# Side-chain replacements in a minibinder for an IscR-family regulator

An arginine on a loop is the most distinctive residue of the site studied here, on a bacterial DNA-binding transcriptional regulator of the IscR family. The nearby helices present further basic side chains alongside a valine and a proline. The binder is a helical minibinder of 71 residues. All structures and binding changes come from computation, and none has been checked by measurement.

Target sequence: MSANSRLTVAVHILSWMALVARKRADPVTSERIALSVNTNPVVIRRTLGLLHKAGLVRSHRGVNAGWTLAKSAAAITLRDVSAALEQEGPFGLHASPPNPGCPVGRGIQPALSRVYGSLDHLIQQHLARTTIEQVLADTLSMTPGSNGI

Starting binder: SGEGRREFKEKLEELREEQKKVENPDARKMIKELLDDYEFEFNQGDDWTDDDFYELLREMIRDIQYVLENQ

In silico complex, binder last:
């Protein structure tokens, strides 16, 4: 089972942008976002690019360059974010094709693909129940007395 | 004018050819994805000034240099 942090990073970006938007409507730079996430700024820019392509953020140019949310944080689900990142499910098929001379080799990947597809569907249904606004609210409840930015 | 748009497009095409020659496969993939993202942003620039395109160009070069320096 592989683990990656792409969803966590994207959710952090959107949650941070939602928090900042409560105080100011001005676009925020990827450099400011990278400070909060504490990661490689190229990863932040790539993630913002994927979110932009999915219509979750807007890019601004010129004097007031940066990024803003394209939808209210209450309208963005974790399923929307997962889809924007084109996340693969937690289980993958073997990269090499199985031996076609074996009945198990002929059938194993189609059989497991059905199982994995059902699991992926359940995961996406669960992610659809949680919004960025809710993640932000839960996050702030873990840090009482925080003023955020 | 159209100079900023033209310069960005020319540099993008140059960087796509250079990206194919990057030996590290992780860096090659990351640079390809960056170029795809920057091309998407470029295509949203119908009403942009030359300075907007120059800014986008500088960002693209900076990010690619960062990847190459940290591969």
């Amino acid at each position: 089972m592989s683990a990656n942090s792409r969803l966590t990073v994207a959710v952090h970006i959107l949650s941070w942008m939602a928090l900042v938007a409560r105080k100011r409507a001005d676009p925020v730079t990827s450099e400011r976002i990278a400070l909060s996430v504490n990661t490689n700024p190229v990863v932040i820019r790539r993630t913002l690019g994927l979110l932009h392509k999915a219509g979750l953020v807007r890019s601004h140019r010129g004097v007031n360059a940066g990024w803003t949310l394209a939808k209210s944080a209450a309208a963005i689900t974790l399923r929307d974010v997962s889809a924007a990142l084109e996340q693969e499910g937690p289980f993958g098929l073997h990269a090499s094709p199985p031996n076609p001379g074996c009945p198990v080799g002929r059938g194993i990947q189609p059989a497991l693909s059905r199982v994995y597809g059902s699991l992926d569907h359940l995961i996406q249904q669960h992610l659809a129940r949680t919004t960025i606004e809710q993640v932000l609210a839960d996050t702030l409840s873990m840090t009482p007395g925080s003023n955020g930015i | 004018s159209g100079e900023g748009r033209r310069e960005f497009k020319e540099k993008l095409e140059e960087l796509r050819e250079e990206q194919k020659k990057v030996e590290n496969p992780d860096a090659r993939k990351m640079i390809k994805e960056l170029l795809d993202d920057y091309e998407f942003e470029f295509n949203q620039g119908d009403d942009w000034t030359d300075d907007d395109f120059y800014e986008l160009l500088r960002e693209m070069i900076r990010d690619i240099q960062y990847v190459l320096e940290n591969q």

Each mutant is built from, and compared with, the best design so far, called the reference. All replacements are in the binder.

## 1. p.Trp48Tyr/p.Asp63Glu

When p.Trp48Tyr/p.Asp63Glu is introduced into the reference, predicted binding declines. In the reference, the binder's loop residue Trp48 lies against target Arg61, while Asp63 on helix 3 touches target Val42 and forms a salt bridge with target Arg45. The mutant cannot be placed reliably. A smaller ring may cover the arginine less well, or a longer acid may fit poorly, but the effects cannot be separated. The starting design remains the reference.

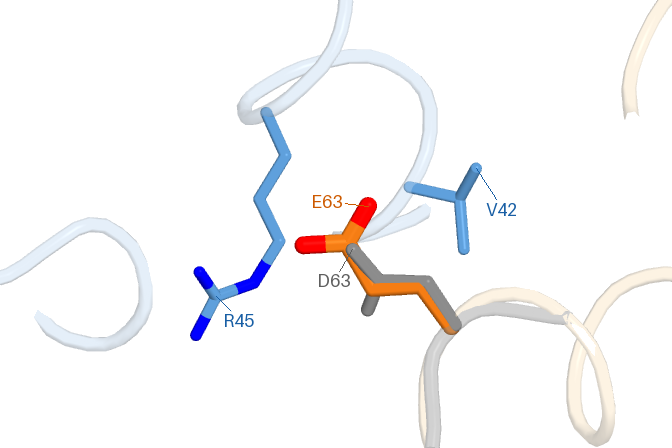
Close-up of p.Asp63Glu near target Val42 and Arg45, with the mutant laid onto the earlier design's pose (old side chain gray, new one orange, target residues blue). In every panel, a dashed line is a polar contact in that particular model; the text follows the consensus of the predictions, so the two can differ.

## 2. p.Phe40Tyr

The p.Phe40Tyr replacement is predicted to be neutral for binding relative to the reference. Phe40, on helix 2, rests against target His52 and Lys53, whereas tyrosine retains only the lysine contact. An aromatic ring lying along the lysine's hydrocarbon chain may be sufficient here, with no evident benefit from the hydroxyl. Phenylalanine is kept.

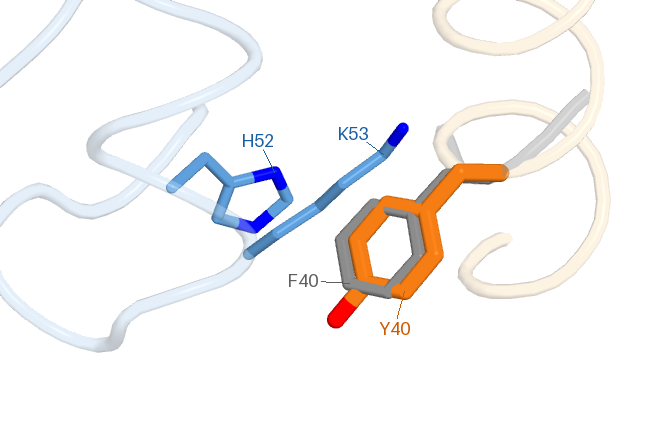
Close-up of p.Phe40Tyr with target His52 and Lys53.

## 3. p.Phe40Thr/p.Tyr66Leu

With p.Phe40Thr/p.Tyr66Leu, the binder is predicted to bind the target less readily. Both replacements remove aromatic rings: Phe40 from beside target His52 and Lys53, and Tyr66, on helix 3, from beside target Asn40 and Val42. No dependable binding mode emerges. The smaller side chains plausibly leave these patches less well covered, although either could be responsible. Neither is retained.

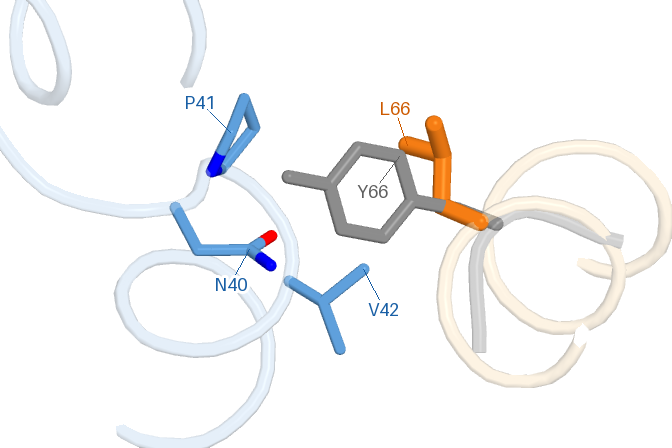
Close-up of p.Tyr66Leu with target Asn40, Pro41 and Val42.

## 4. p.Glu55Gln

The p.Glu55Gln mutant is expected to bind far more avidly than the reference. Glu55, on helix 3, only grazes the target loop residues Arg61, Gly62 and Ala65. Glutamine forms hydrogen bonds with Arg61 and the backbone of Gly62. Its amide can donate as well as accept hydrogen bonds, which a charged carboxylate cannot, and this probably suits a loop with exposed backbone.

Elsewhere, binder Asp37 gains a salt bridge with target Arg46, and binder Glu41 loses its hydrogen bond to target His52. The mutant becomes the reference.

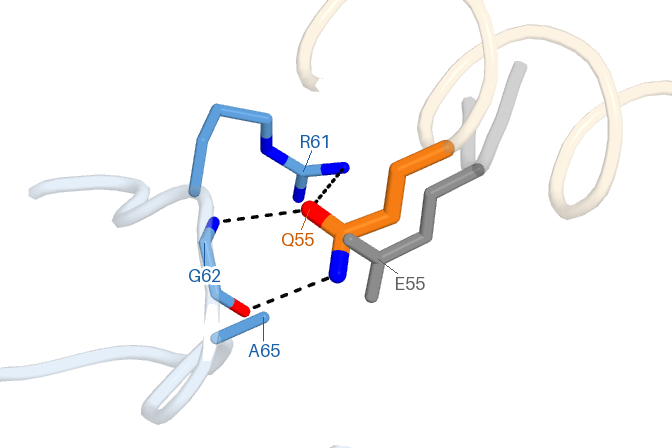
Close-up of p.Glu55Gln with target Arg61, Gly62 and Ala65.

## 5. p.Glu33Gln/p.Phe40Asn/p.Glu41Ile/p.Leu56Asn

If p.Glu33Gln/p.Phe40Asn/p.Glu41Ile/p.Leu56Asn were adopted, predicted binding would be severely compromised. On helix 2 of the reference, Glu33 pairs with target Arg46, Phe40 covers target His52 and Lys53, and Glu41 touches that histidine and hydrogen-bonds to target Ser59. Leu56, on helix 3, just reaches target Arg61.

The mutant's position on the target is unresolved. Losing two acids and a ring may strip helix 2 of much of its hold, but no single replacement can be blamed. All are discarded.

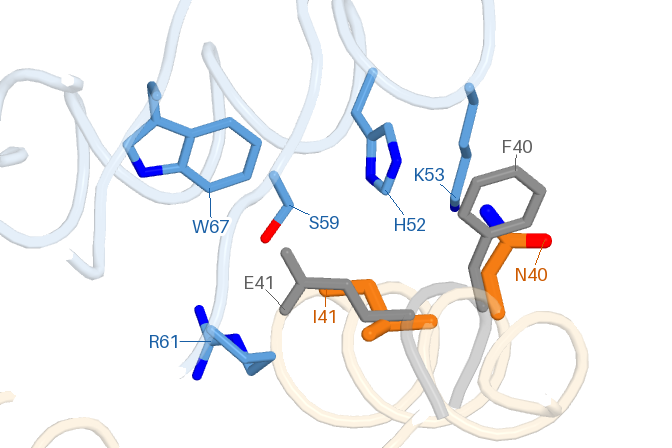
Close-up of p.Phe40Asn/p.Glu41Ile, laid onto the earlier design's pose, with target His52, Lys53, Ser59, Arg61 and Trp67.

## 6. p.Leu34Ala/p.Gln55His

In brief, p.Leu34Ala/p.Gln55His is predicted to give much weaker binding. Leu34, on helix 2, makes a nonpolar contact with target Val42, and Gln55 hydrogen-bonds to target Arg61 and Gly62. The mutant has no well-defined bound arrangement. Alanine may be too short to reach the valine, and a rigid imidazole may not reproduce the amide's geometry. The reference is unchanged.

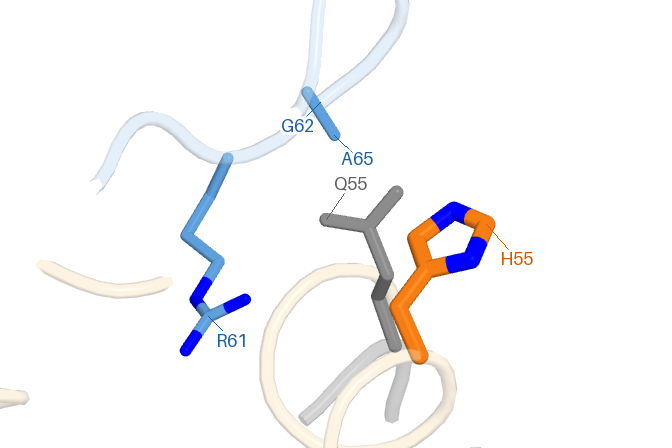
Close-up of p.Gln55His with target Arg61, Gly62 and Ala65.

## 7. p.Leu56Trp/p.Arg62Gln/p.Asp63Trp/p.Tyr66Phe

When p.Leu56Trp/p.Arg62Gln/p.Asp63Trp/p.Tyr66Phe is introduced, predicted binding declines sharply. All four positions lie on helix 3. In the reference, Leu56 skims target Arg61, and Arg62 pairs with target Glu31 despite the like charge of target Arg45 nearby. Asp63 forms a salt bridge with that arginine, and Tyr66 rests on target Asn40, Pro41 and Val42.

No convincing complex is obtained. Added bulk and the removal of charged partners are both plausible causes, and the mutant is set aside.

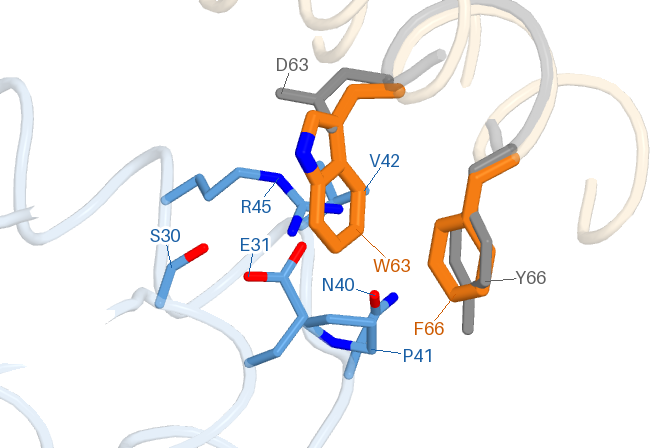
Close-up of p.Asp63Trp/p.Tyr66Phe, laid onto the earlier design's pose, with target Ser30, Glu31, Asn40, Pro41, Val42 and Arg45.

## 8. p.Asp37Glu/p.Asp63Trp

The p.Asp37Glu/p.Asp63Trp pair is expected to be detrimental to binding. Asp37, on helix 2, forms salt bridges with target Arg46 and Lys53. The longer glutamate pairs with target Arg45 instead, while touching Arg46 and Gly49. Trp63 gives up the aspartate's salt bridge with Arg45 and spreads over target Ser30, Glu31, Pro41, Val42 and Arg45.

Binder Glu41 also gains a salt bridge with target Arg45, binder Tyr66 gains a hydrogen bond to target Asn40, and binder Arg62 no longer sits close to Arg45. However, binder Gln55 loses its hydrogen bond to target Arg61. The broader contact apparently does not compensate for the displaced polar interactions, and both aspartates stay.

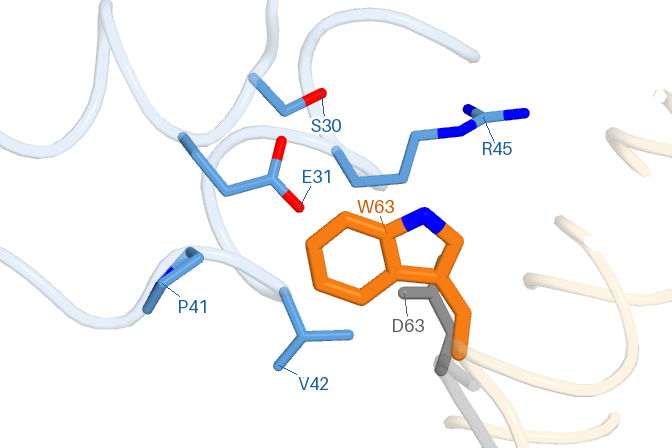
Close-up of p.Asp63Trp with target Ser30, Glu31, Pro41, Val42 and Arg45.

## 9. p.Glu33Asp/p.Phe40Ile/p.Glu59His/p.Asp63Glu

Carrying p.Glu33Asp/p.Phe40Ile/p.Glu59His/p.Asp63Glu, the binder is expected to bind far less readily. In the reference, Glu33, Glu59 and Asp63 pair with target Arg46, Arg61 and Arg45, respectively, and Phe40 lies on target His52 and Lys53. The mutant cannot be positioned with confidence. It changes the reach of two acids, removes a third and loses a ring, any of which might disturb the fit. None is carried forward.

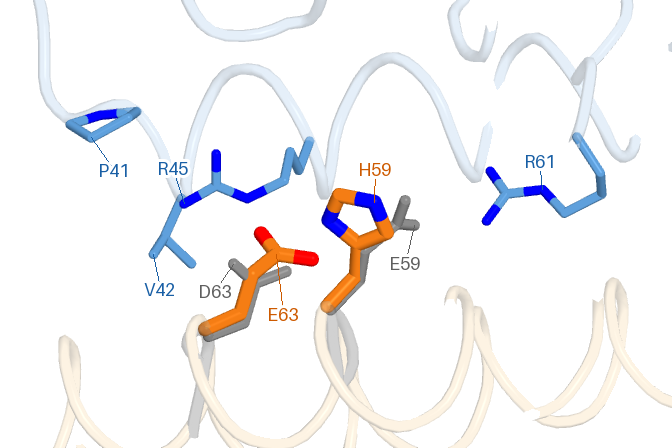
Close-up of p.Glu59His/p.Asp63Glu, laid onto the earlier design's pose, with target Pro41, Val42, Arg45 and Arg61.

## 10. p.Lys9Arg/p.Lys21Gly/p.Tyr54Arg/p.Ile61Val

The p.Lys9Arg/p.Lys21Gly/p.Tyr54Arg/p.Ile61Val mutant is predicted to bind more avidly than the reference. Binder positions 9 and 21 lie on helix 1, and positions 54 and 61 on helix 3. None makes lasting contact with the target before or after replacement, so their contacts do not explain the gain. An indirect effect through the binder's fold is possible. All four pass into the new reference.

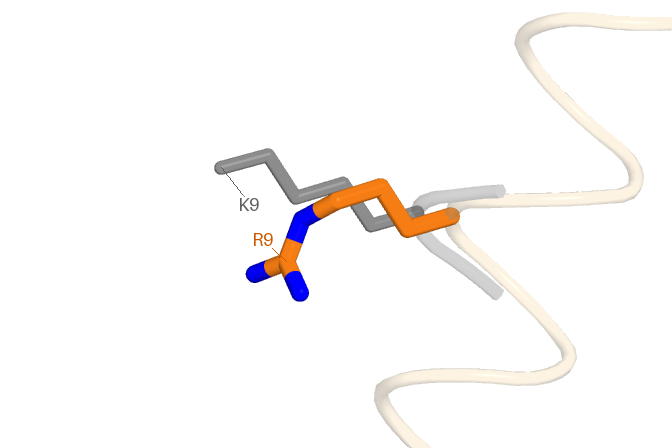
Close-up of p.Lys9Arg, with no target residue near enough to be drawn.

## 11. p.Glu33Arg/p.Arg62Glu

If p.Glu33Arg/p.Arg62Glu were adopted, modelled binding would be greatly impaired. Binder Glu33 pairs with target Arg46, and binder Arg62 with target Glu31. Reversing both charges would set like against like at each site, which may explain why no reliable complex is found. The reference stands.

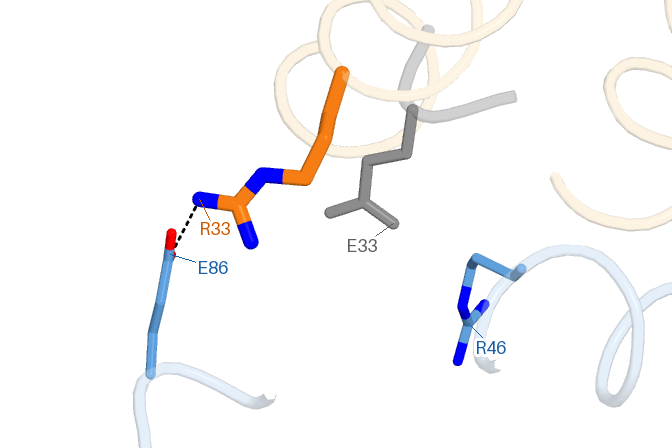
Close-up of p.Glu33Arg with target Arg46 and Glu86.

## 12. p.Glu41Tyr/p.Asp52Trp/p.Arg62Leu/p.Tyr66Glu

In short, p.Glu41Tyr/p.Asp52Trp/p.Arg62Leu/p.Tyr66Glu is expected to give much poorer binding. In the current reference, Glu41 forms salt bridges with target Arg45 and Arg61, touches His52 and hydrogen-bonds to Ser59. On helix 3, Asp52 lies against target Arg61, Arg62 pairs with target Glu31, and Tyr66 covers target Asn40, Pro41 and Val42.

The mutant's binding mode is uncertain. It removes charges from polar sites and adds one beside a largely nonpolar patch, a probable mismatch whose parts are not isolated. It is not retained.

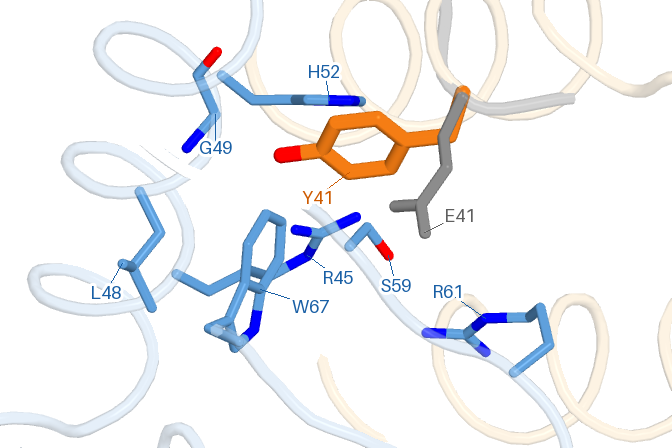
Close-up of p.Glu41Tyr, laid onto the earlier design's pose, with target Arg45, Leu48, Gly49, His52, Ser59, Arg61 and Trp67.

## 13. p.Glu33Lys

When p.Glu33Lys is introduced alone, predicted binding falls steeply. Glu33 both lies against target Arg46 and forms a salt bridge with it, whereas the lysine mutant has no trustworthy placement. Repulsion from the arginine is the likely cause, consistent with the outcome of mutant 11. This comparison does not establish whether the salt bridge itself is needed. Lysine is rejected.

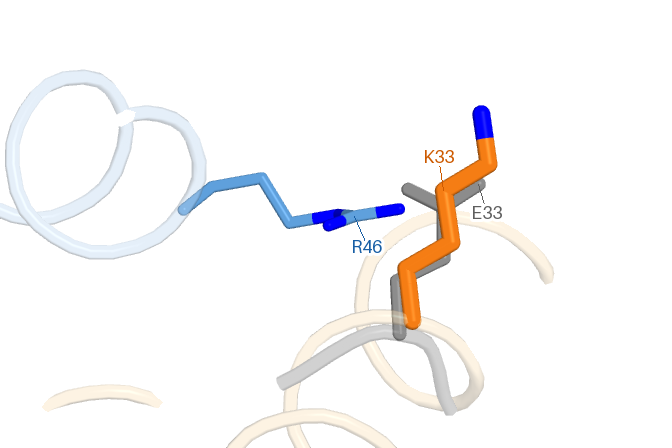
Close-up of p.Glu33Lys with target Arg46.

## 14. p.Glu33Lys/p.Gln55Glu

The p.Glu33Lys/p.Gln55Glu pair is predicted to be highly detrimental to binding. It again puts lysine opposite target Arg46, and it removes the amide that, in this reference, hydrogen-bonds to the backbone of target Gly62. The complex is again poorly defined. Because lysine alone produces a large predicted loss, this mutant adds little evidence about position 55. Neither replacement is kept.

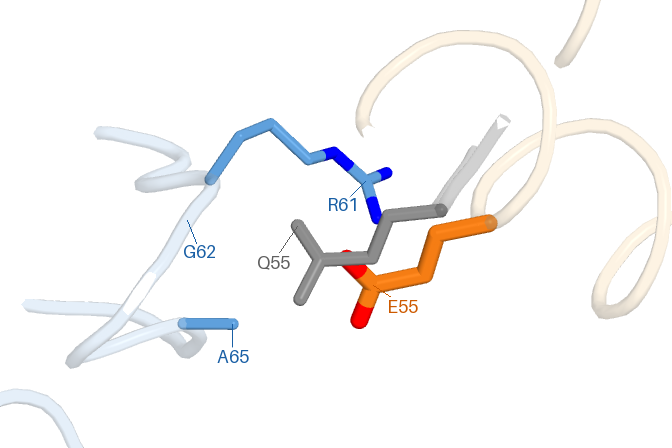
Close-up of p.Gln55Glu with target Arg61, Gly62 and Ala65.

## 15. p.Glu33Leu/p.Asn43Asp

With p.Glu33Leu/p.Asn43Asp, the binder is predicted to bind the target more readily. Leu33 still lies against target Arg46, although it cannot form the glutamate's salt bridge. Binder position 43, also on helix 2, has no persistent target contact as either residue.

The salt bridge is therefore dispensable in this combination. Leucine may suit the arginine's hydrocarbon stem while binder Asp37 supplies the countercharge, and Asp43 may help by keeping the binder acidic overall. Neither can be credited alone, and both enter the new reference.

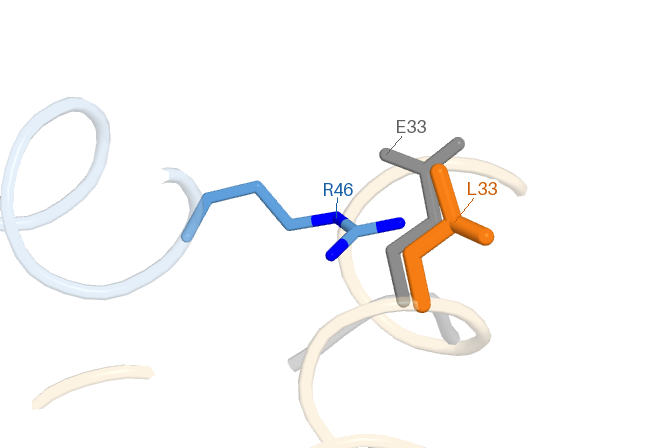
Close-up of p.Glu33Leu with target Arg46.

## 16. p.Glu41Arg

The p.Glu41Arg mutant is expected to bind far less avidly than the reference. Glu41 links target Arg45 and Arg61 through salt bridges, hydrogen-bonds to Ser59 and touches His52. With arginine in its place, the binder finds no credible position. A long cationic side chain between two target arginines probably brings both repulsion and crowding. Glutamate is retained.

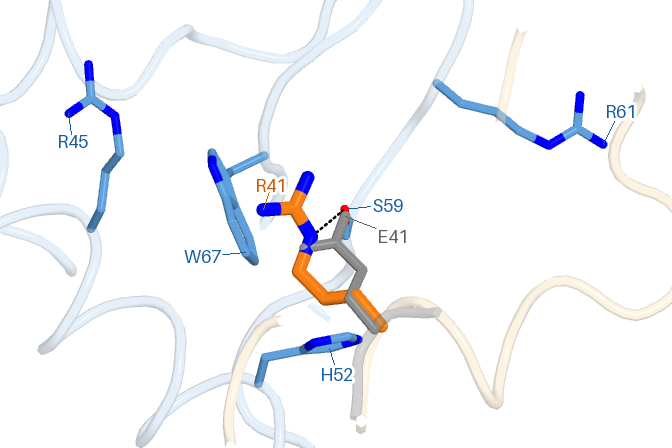
Close-up of p.Glu41Arg with target Arg45, His52, Ser59, Arg61 and Trp67.

## 17. p.Phe40His/p.Asp63Tyr

If p.Phe40His/p.Asp63Tyr were adopted, predicted binding would be strongly compromised. His40 keeps the phenylalanine's contact with target Lys53 but not that with His52. Asp63 only brushes target Val42 and Arg45 in this reference, whereas Tyr63 hydrogen-bonds to target Glu31 and lies against Pro41, Val42 and Arg45.

Meanwhile, binder Glu41 and Gln55 lose their respective salt bridge and hydrogen bond with target Arg61, and binder Tyr66 loses contact with target Asn40. As in mutant 8, a large ring at position 63 accompanies a poorer hold on Arg61. It may shift the binder, although His40 could also contribute. The reference is unchanged.

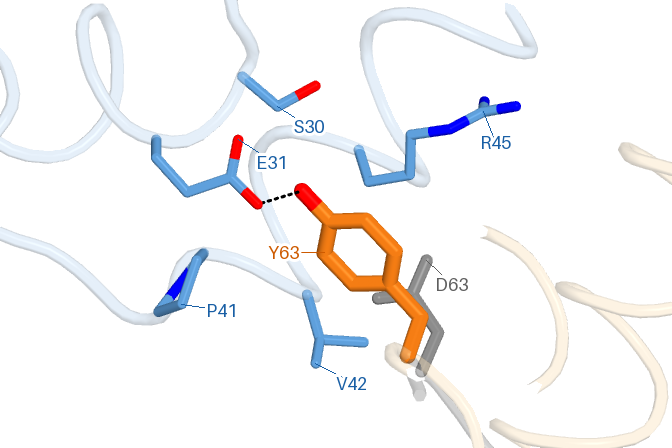
Close-up of p.Asp63Tyr with target Ser30, Glu31, Pro41, Val42 and Arg45.

## The best design and the target's preferences

The best design is mutant 15, which combines p.Lys9Arg/p.Lys21Gly/p.Glu33Leu/p.Asn43Asp/p.Tyr54Arg/p.Glu55Gln/p.Ile61Val. It is predicted to bind far better than the starting binder, with a confidently modelled interface.

Final binder: SGEGRREFREKLEELREEQKGVENPDARKMIKLLLDDYEFEFDQGDDWTDDDFRQLLREMVRDIQYVLENQ

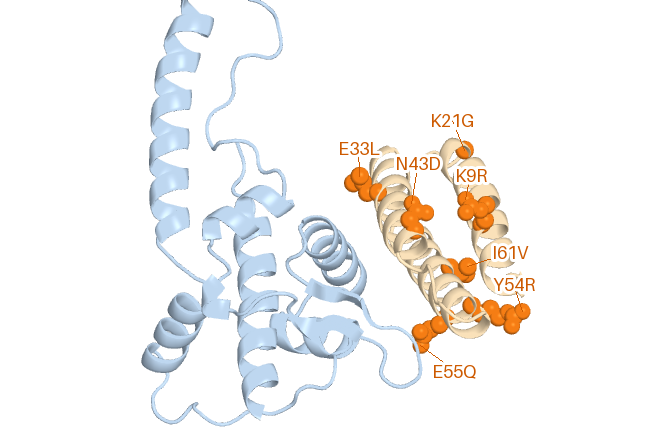
The whole final complex, with the target pale blue, the binder pale orange and the side chains that differ from the start as orange spheres.

The predictions favor acids on helices 2 and 3 that meet the target's basic residues. Glu41 spans target Arg45 and Arg61, Asp37 pairs with target Arg46 and Lys53, and Glu59 also engages Arg61, against which binder Trp48 and Asp52 rest. Binder Arg62 complements target Glu31. The clearest single predicted gain comes from a neutral amide at position 55, which hydrogen-bonds to the target's Arg61–Gly62 loop.

Nonpolar and aromatic side chains complete the modelled interface. Binder Met30, Leu34, Tyr66 and Val67 surround target Val42, Leu33 lies along target Arg46, and Tyr38 hydrogen-bonds to target Arg45. At position 40, phenylalanine and tyrosine serve about equally beside target Lys53.

The predictions most clearly disfavor positive charge at binder positions 33 and 41. Less certainly, because these changes occur only in combinations, they argue against large rings at position 63 and against giving up phenylalanine or tyrosine at 40 or tyrosine at 66. They favor preserving the polar network around target Arg61 over enlarging the contact area at its expense.